User: What surface does this 75-residue minibinder cover on ArsR2, the putative arsenical resistance operon repressor of Halobacterium salinarum?

Target: MVQDATADGVMDASDACCAPPGNVDSDAMATDLQVLSAMGNDTRYELLRRIANADDGVCVCDLEATVGVSQSAVSQALSRLYTAGLVTRRKEGSWRYYEPTETTEVLLETLDDLRGNHE

Starting binder: NNLTLSEIRNILLQILNKVQDAAGDSWFHANKIHKAGASEEILKKLDEIDEIYDEQEKALKEAIEIVEKLIAKEQ

Here is the predicted structure of the unmutated complex.
Amino acid sequence: MVQDATADGVMDASDACCAPPGNVDSDAMATDLQVLSAMGNDTRYELLRRIANADDGVCVCDLEATVGVSQSAVSQALSRLYTAGLVTRRKEGSWRYYEPTETTEVLLETLDDLRGNHE
Amino acid sequence: NNLTLSEIRNILLQILNKVQDAAGDSWFHANKIHKAGASEEILKKLDEIDEIYDEQEKALKEAIEIVEKLIAKEQ
């Protein structure tokens, strides 16, 4: 997957004393950082966990009452999570809900697994 | 002084972000309007507003995809 081995003195691994540093896919890095930075905030992370722990999605009204921050802070937090692909939106009748994406479920499960290894 | 494909992509992304923010605010406040006892006619208009935002987001994403394909074609 290394595409440009010729840039700035990259050496053939068979000729070097040390292995060269690996490449970074800049598009993947940008995508990953957007997800991680969206999760890396107290309010957004709490909202994400509450949405993921609900069986049938979470009504917007319940989220505002639960986290104890302003209406606009909740709306902004949910928008950031939506844009990062961590939640989706669903209507059921006239009521609007947020649900976790598969990405959120995998990431939160991974964090739970890592934390469980603490003891 | 024409815009490059990369500049066009960035402009479309900025517009998309603004649409997504407005849609999120509309989504959030619609439940409050419903909880306040708004008429079914008002609630139907809020549903129409959601649909219009969804169509705008879809169109913007499709436009961005077209531009990205053109950028890749030019390498």

Advisor: It covers a helical patch and the neighbouring strands, which are rich in basic and aromatic side chains. The binder's first helix lies across both, while acidic residues on its second helix meet the strands' positive charges. All structures and outcomes here are computed rather than measured, so real binding may differ.

User: Does Trp27Ala strengthen the binder's hold on the target?

Advisor: No, predicted binding gets weaker. Trp27, on the binder's first helix, rests against the target's Arg89, Arg90, Lys91, Arg96 and Tyr98. Alanine probably offers these strand residues too little, and the binder has no reliable placement.

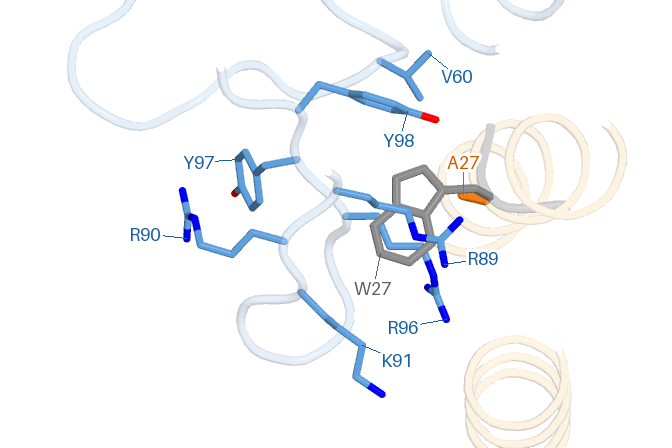
Trp27Ala is shown with the old side chain in gray, the new in orange, and target residues including Arg89, Arg96 and Tyr98 in blue. Throughout, dashed lines are the polar contacts of just the one model drawn; the text follows the consensus of the predictions, so the two can differ.

User: Does the Trp27Glu variant bind less well than the running best?

Advisor: Yes, it is predicted to bind less well. A negative charge might seem suited to the basic strands, but no convincing complex emerges, so here it apparently cannot replace the ring's packing.

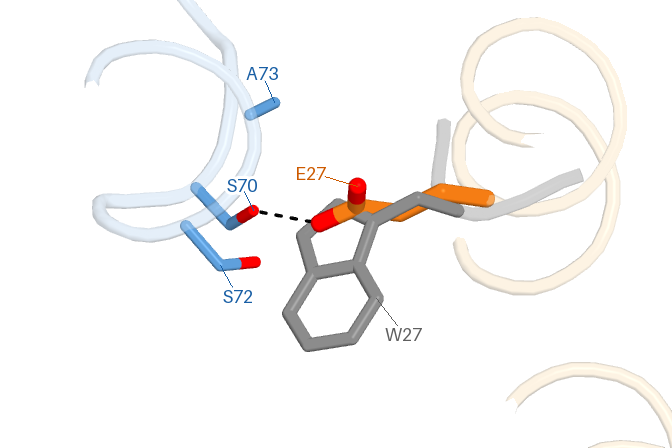
Trp27Glu appears near target Ser70, Ser72 and Ala73, with the old binder overlaid on the new pose.

User: Does Trp27Leu/Asn31Asp compromise binding?

Advisor: Yes, modelled binding suffers. The binder's Asn31 touches target Val60, Trp95 and Arg96 and hydrogen-bonds to the Arg96 backbone. With both residues replaced the docking is uncertain, and this round cannot apportion the blame.

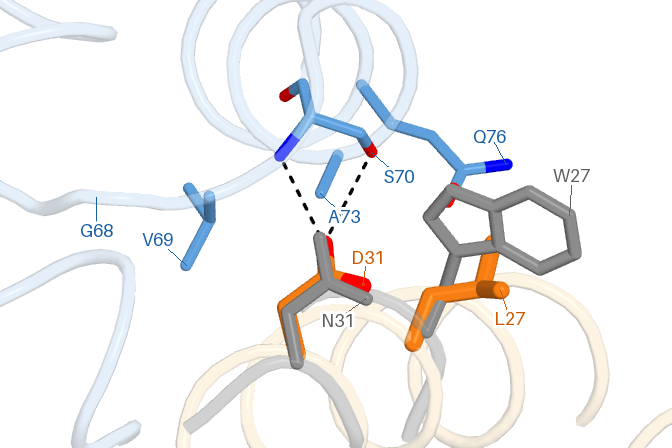
Trp27Leu/Asn31Asp appears near target Val69, Ser70 and Gln76, with the old binder overlaid on the new pose.

User: Is Trp27Leu alone a gain-of-affinity substitution?

Advisor: No, it reduces predicted affinity. The binder again lacks a dependable position, suggesting that hydrophobicity alone does not satisfy the strands.

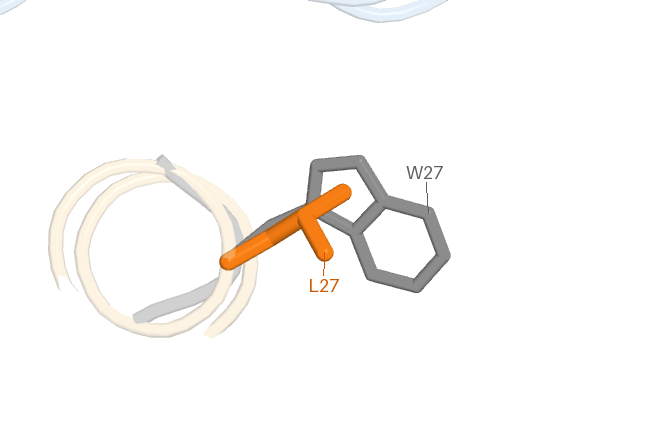
Trp27Leu is shown with the old binder overlaid on the new pose and no target residue near enough to draw.

User: Does Phe28Ile/His34Glu make the binder stick better?

Advisor: No, expected binding stays roughly where it was. On the first helix, Ile28 keeps phenylalanine's contacts with target Val60, Gln71, Val74 and Ser75. Glu34 hydrogen-bonds to target Ser94 but gives up histidine's contact with Trp95. Elsewhere, binder Glu57 gains a salt bridge to Arg89, while binder Asn31 loses Trp95 and Arg96. Gains and losses may cancel, and the starting design remains the running best.

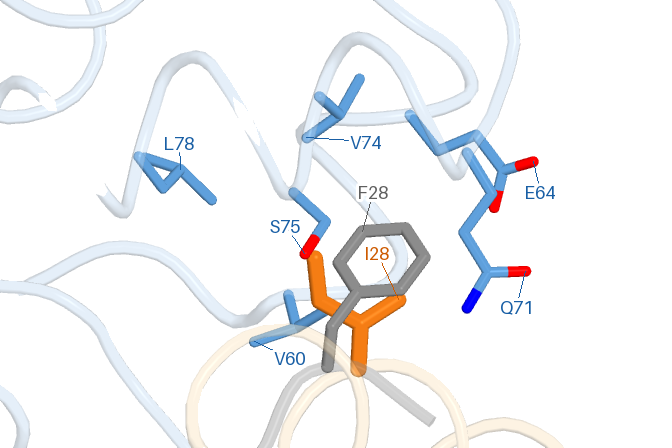
Phe28Ile is shown among target Val60, Gln71, Val74 and Ser75.

User: Does Gly24Ala strengthen the hold?

Advisor: Yes, it strengthens predicted binding and is carried forward. The binder's Gly24 only grazes target Ser75, Arg89 and Tyr98, whereas alanine sits against Ser79, which also gains a backbone hydrogen bond involving binder Gln20. The methyl group plausibly fills a small gap and steadies the first helix.

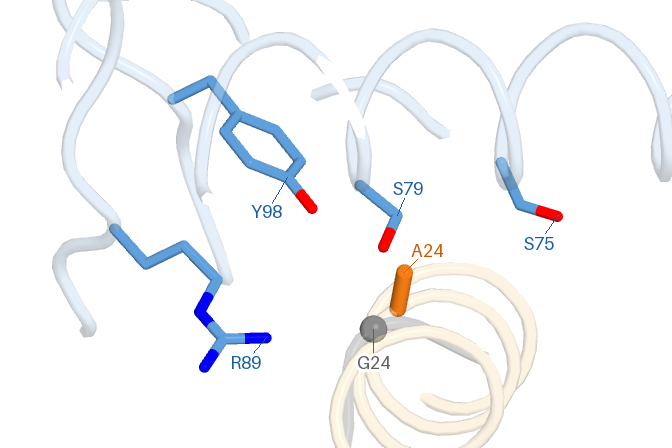
Gly24Ala is shown with target Ser75, Ser79, Arg89 and Tyr98.

User: Does the His34Asn variant bind less well than the running best?

Advisor: No, it is modelled to bind about as well. Like histidine, asparagine hydrogen-bonds to the backbone of the target's loop residue Ser94 and touches Trp95, so the ring seems dispensable. His34 stays for this round.

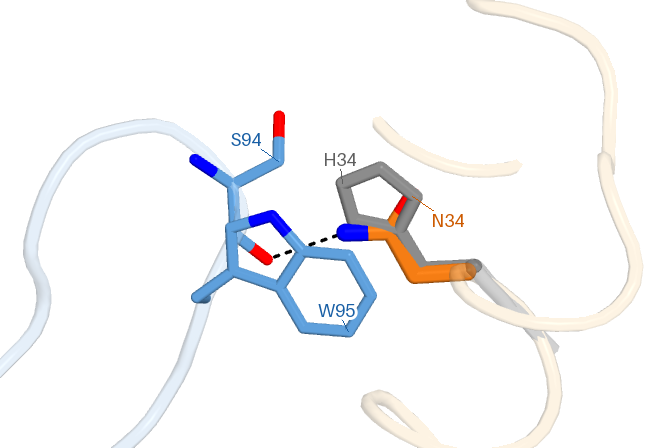
His34Asn is shown beside target Ser94 and Trp95.

User: Does Lys32Ala compromise binding?

Advisor: Yes, it compromises computed binding. The binder's Lys32 forms a salt bridge with target Glu64 and lies along Cys61 and Gln71. Alanine makes no lasting contact, and binder His29 loses its hydrogen bond to Gln71. Both lysine's reach and its charge probably help.

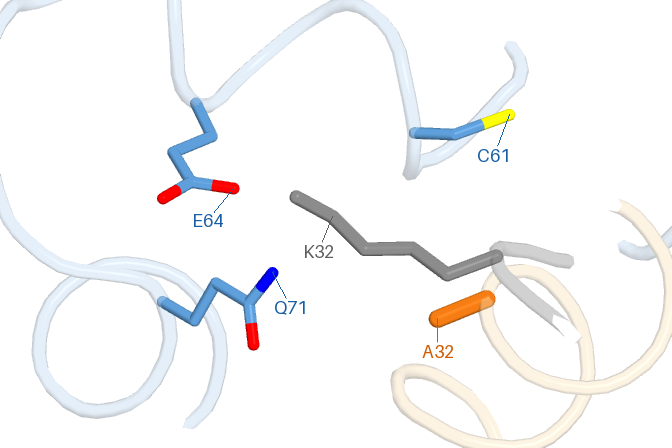
Lys32Ala is shown with target Cys61, Glu64 and Gln71.

User: Is His29Tyr/Asn31Asp a gain-of-affinity pair?

Advisor: No, predicted affinity falls sharply. Beforehand, binder His29 hydrogen-bonds to target Gln71, and binder Asn31 to the Arg96 backbone. Afterwards there is no trustworthy pose. Added bulk, added charge or both could be responsible.

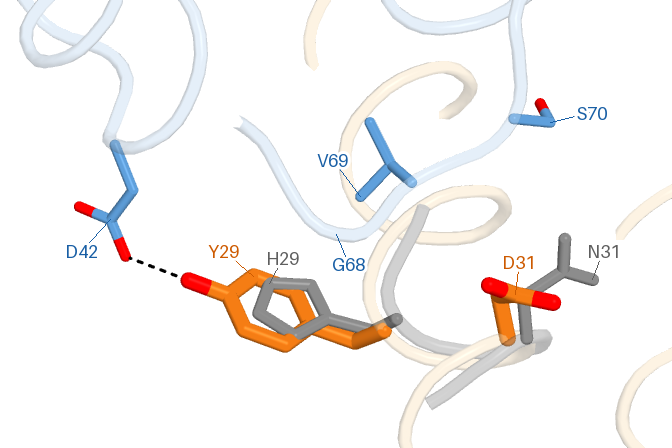
His29Tyr/Asn31Asp appears near target Asp42, Val69 and Ser70, with the old binder overlaid on the new pose.

User: With Ala24 in place, does Trp27Glu make the binder stick better?

Advisor: No, it makes modelled binding far worse. The ring that spans the target's strands is gone and the binder cannot be placed reliably, so Ala24 does not appear to compensate.

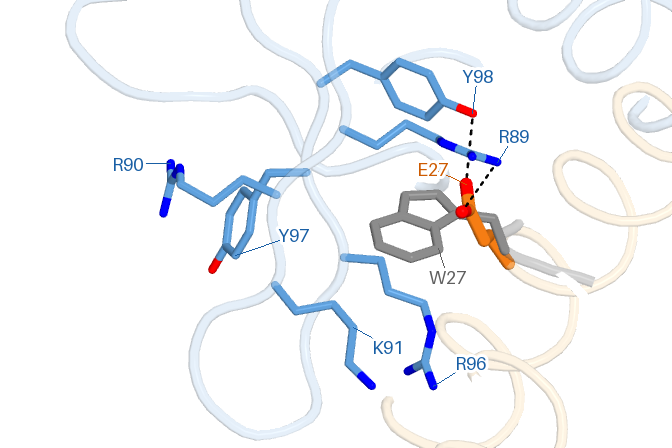
Trp27Glu is shown with target Arg89, Lys91, Arg96 and Tyr98.

User: Does Ala23Ile/His34Asn strengthen the hold?

Advisor: Yes, predicted binding strengthens, and both substitutions join the running best. On the first helix, Ala23 hardly reaches target Arg89, while isoleucine presses against it. Asn34 preserves the contacts with target Ser94 and Trp95, and binder Gln20 now hydrogen-bonds to Thr83. Since His34Asn alone changes little, Ile23 is the likelier source of the gain.

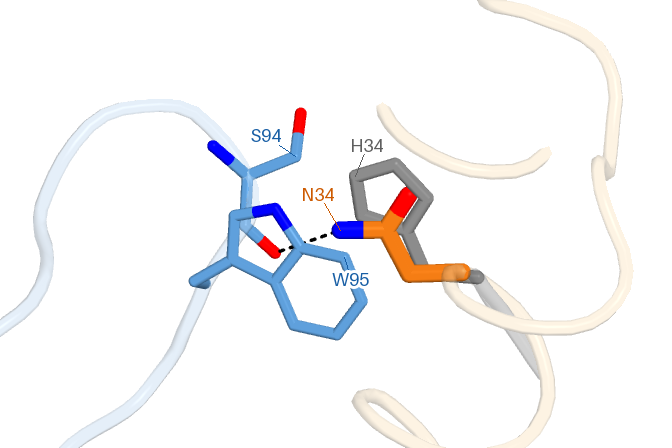
His34Asn is shown next to target Ser94 and Trp95.

User: Does the Asp25Leu/Ala30Trp variant bind less well than the running best?

Advisor: Yes, far less well in the prediction. The binder's Asp25 hydrogen-bonds to target Gln71 and Ser75, and its Ala30 fits against Arg96. The variant has no credible docking. Leucine cannot make those bonds and tryptophan may crowd Arg96, but neither effect is isolated.

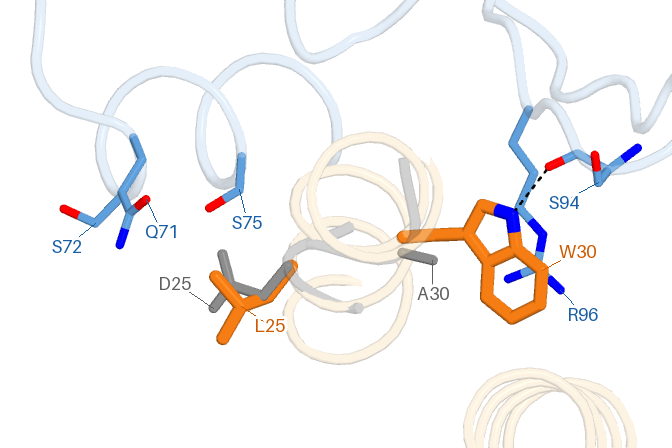
Asp25Leu/Ala30Trp is shown with target Gln71, Ser75, Ser94 and Arg96.

User: Does Trp27Leu/Asn31Glu compromise binding?

Advisor: Yes, expected binding drops severely. Both original residues contact target Arg96, and without them the binder's placement is unresolved. Trp27Leu is already unfavorable alone in the starting design, so glutamate's share is unknown.

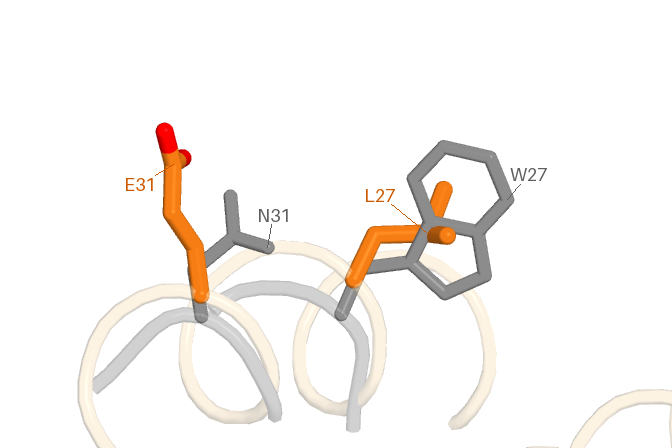
Trp27Leu/Asn31Glu is shown with the old binder overlaid on the new pose and no target residue within drawing range.

User: Is Asn31Asp alone a gain-of-affinity substitution?

Advisor: No, it reduces computed affinity. Asn31 touches target Cys59, Cys61, Trp95 and Arg96. Aspartate keeps the hydrogen bond to the Arg96 backbone and adds one to the Val60 backbone, but loses Cys59 and Trp95, while binder Phe28 loses Val74. The cost of partly burying a charge may outweigh the extra bond.

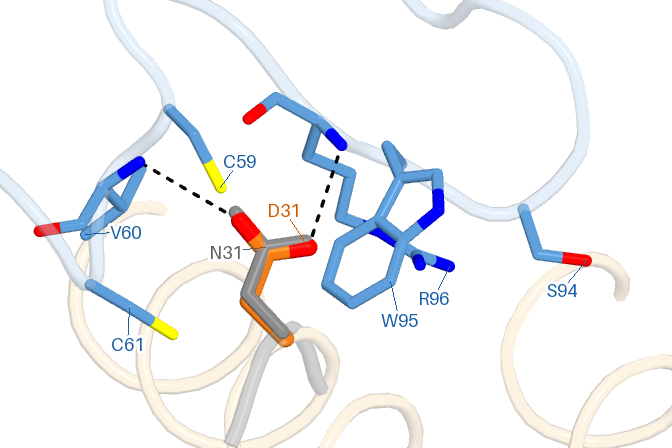
Asn31Asp is shown among target Cys59, Val60, Cys61, Trp95 and Arg96.

User: Does Ile23Thr make the binder stick better?

Advisor: No, it makes predicted binding worse. The smaller, more polar threonine only brushes target Arg89, and binder Trp27 loses contact with Arg90. Together with the alanine result, this suggests that a larger nonpolar side chain suits the hydrocarbon stretch of Arg89.

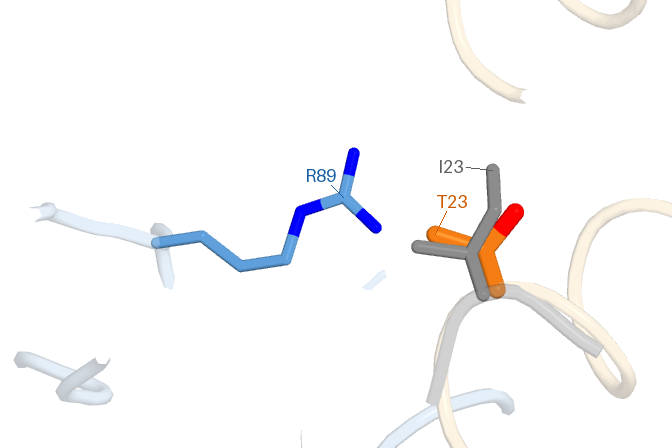
Ile23Thr is shown beside target Arg89.

User: Does Asp21Asn/Trp27Asp strengthen the hold?

Advisor: No, modelled binding stays about level, and the pair is not kept. Binder Asn21 retains a hydrogen bond to target Ser79 but loses aspartate's salt bridge to Arg80. Binder Asp27 touches Val60, Arg96 and Tyr98, forms a salt bridge with Arg89 and hydrogen-bonds to Tyr98. Polar contacts may stand in for the ring here, although neither substitution is seen alone.

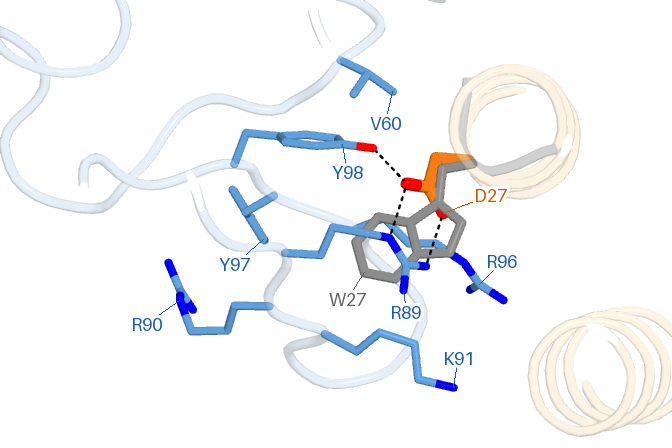
Trp27Asp is shown with target Val60, Arg89, Arg96 and Tyr98.

User: With Ile23 and Asn34 present, does Trp27Glu bind less well than the running best?

Advisor: Yes, it is expected to bind less well. Glutamate now pairs with target Arg89 and hydrogen-bonds to Tyr98, but lacks tryptophan's packing against Arg90, Lys91 and Tyr98. Its polar contacts resemble those of Asp27, so they do not readily explain the different outcome.

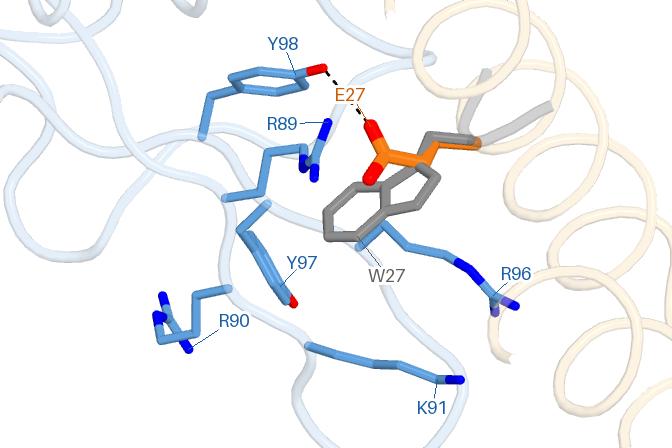
Trp27Glu is shown amid target Arg89, Arg90, Lys91, Arg96 and Tyr98.

User: Does Phe28Ile alone compromise binding?

Advisor: No, it is a predicted improvement and becomes the running best. Isoleucine keeps target Val60, Gln71 and Val74 and exchanges Glu64 for Ser75. Binder Asp25 also settles against Ser75, and binder Lys32 gains a hydrogen bond to Gln71. The compact side chain may let the helix seat more closely. The earlier tie could reflect either His34Glu or the different background.

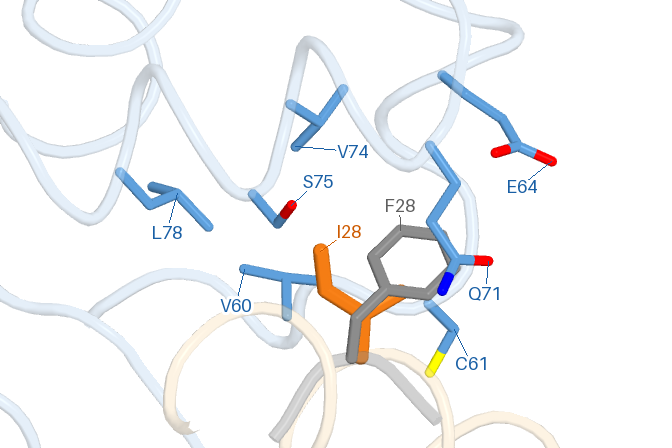
Phe28Ile is shown with target Val60, Glu64, Gln71, Val74 and Ser75.

User: Is His29Gln a gain-of-affinity substitution?

Advisor: No, computed affinity is essentially unchanged, so His29 stays. Histidine touches and hydrogen-bonds to target Gln71, which glutamine scarcely reaches. Binder Ile23 also loses its contact with Arg89, but a new salt bridge from binder Asp54 to that arginine may help offset the losses.

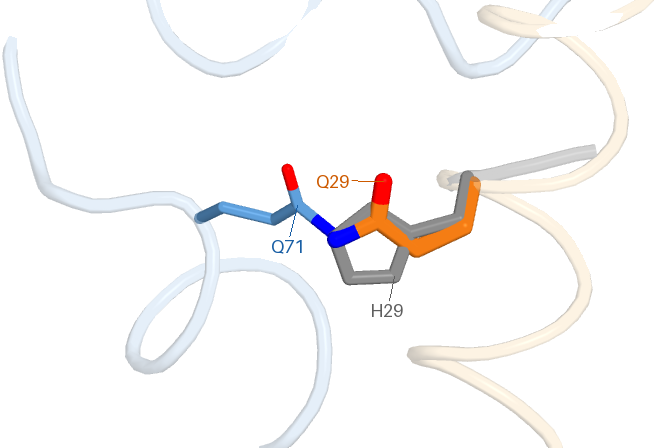
His29Gln is shown beside target Gln71.

User: Which design is best overall?

Advisor: The one carrying Ala23Ile/Gly24Ala/Phe28Ile/His34Asn is predicted to bind far better than the start, with moderate confidence in its interface.

Final binder: NNLTLSEIRNILLQILNKVQDAIADSWIHANKINKAGASEEILKKLDEIDEIYDEQEKALKEAIEIVEKLIAKEQ

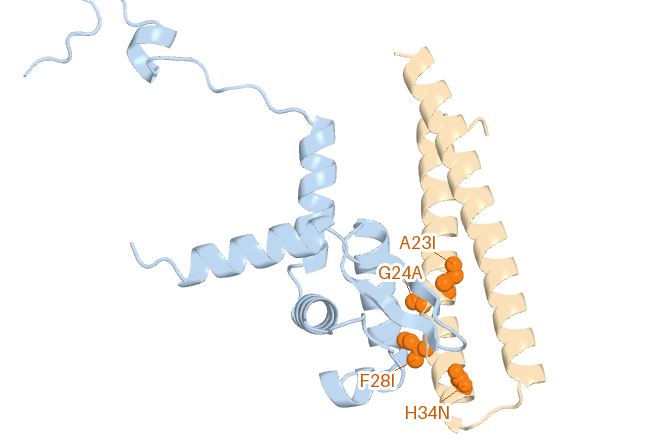
The whole final complex shows the target in pale blue and the binder in pale orange, with side chains that differ from the start as orange spheres.

User: What does this target want from a binder?

Advisor: The predictions favor a first helix with a nonpolar centre: Ile23 against target Arg89, alanine over glycine at 24, Trp27 across the basic strands, and Ile28 against target Val60 and Val74. Around these, they favor a neutral Asn31 bonded to the target's Arg96 backbone and a long, positive Lys32 reaching Glu64. Binder Asp21 and Asp25 add polar contacts with the helical patch, while Asp47, Asp50 and Glu57 on the second helix, never varied, pair with target Lys91, Arg96 and Arg89. Binder position 29 accepts histidine or glutamine, and 34 histidine or asparagine.

The predictions disfavor alanine, leucine or glutamate at binder position 27, where only aspartate, together with Asn21, keeps pace with tryptophan. They also argue against Thr23, Asp31, Ala32 and the Leu25/Trp30 combination.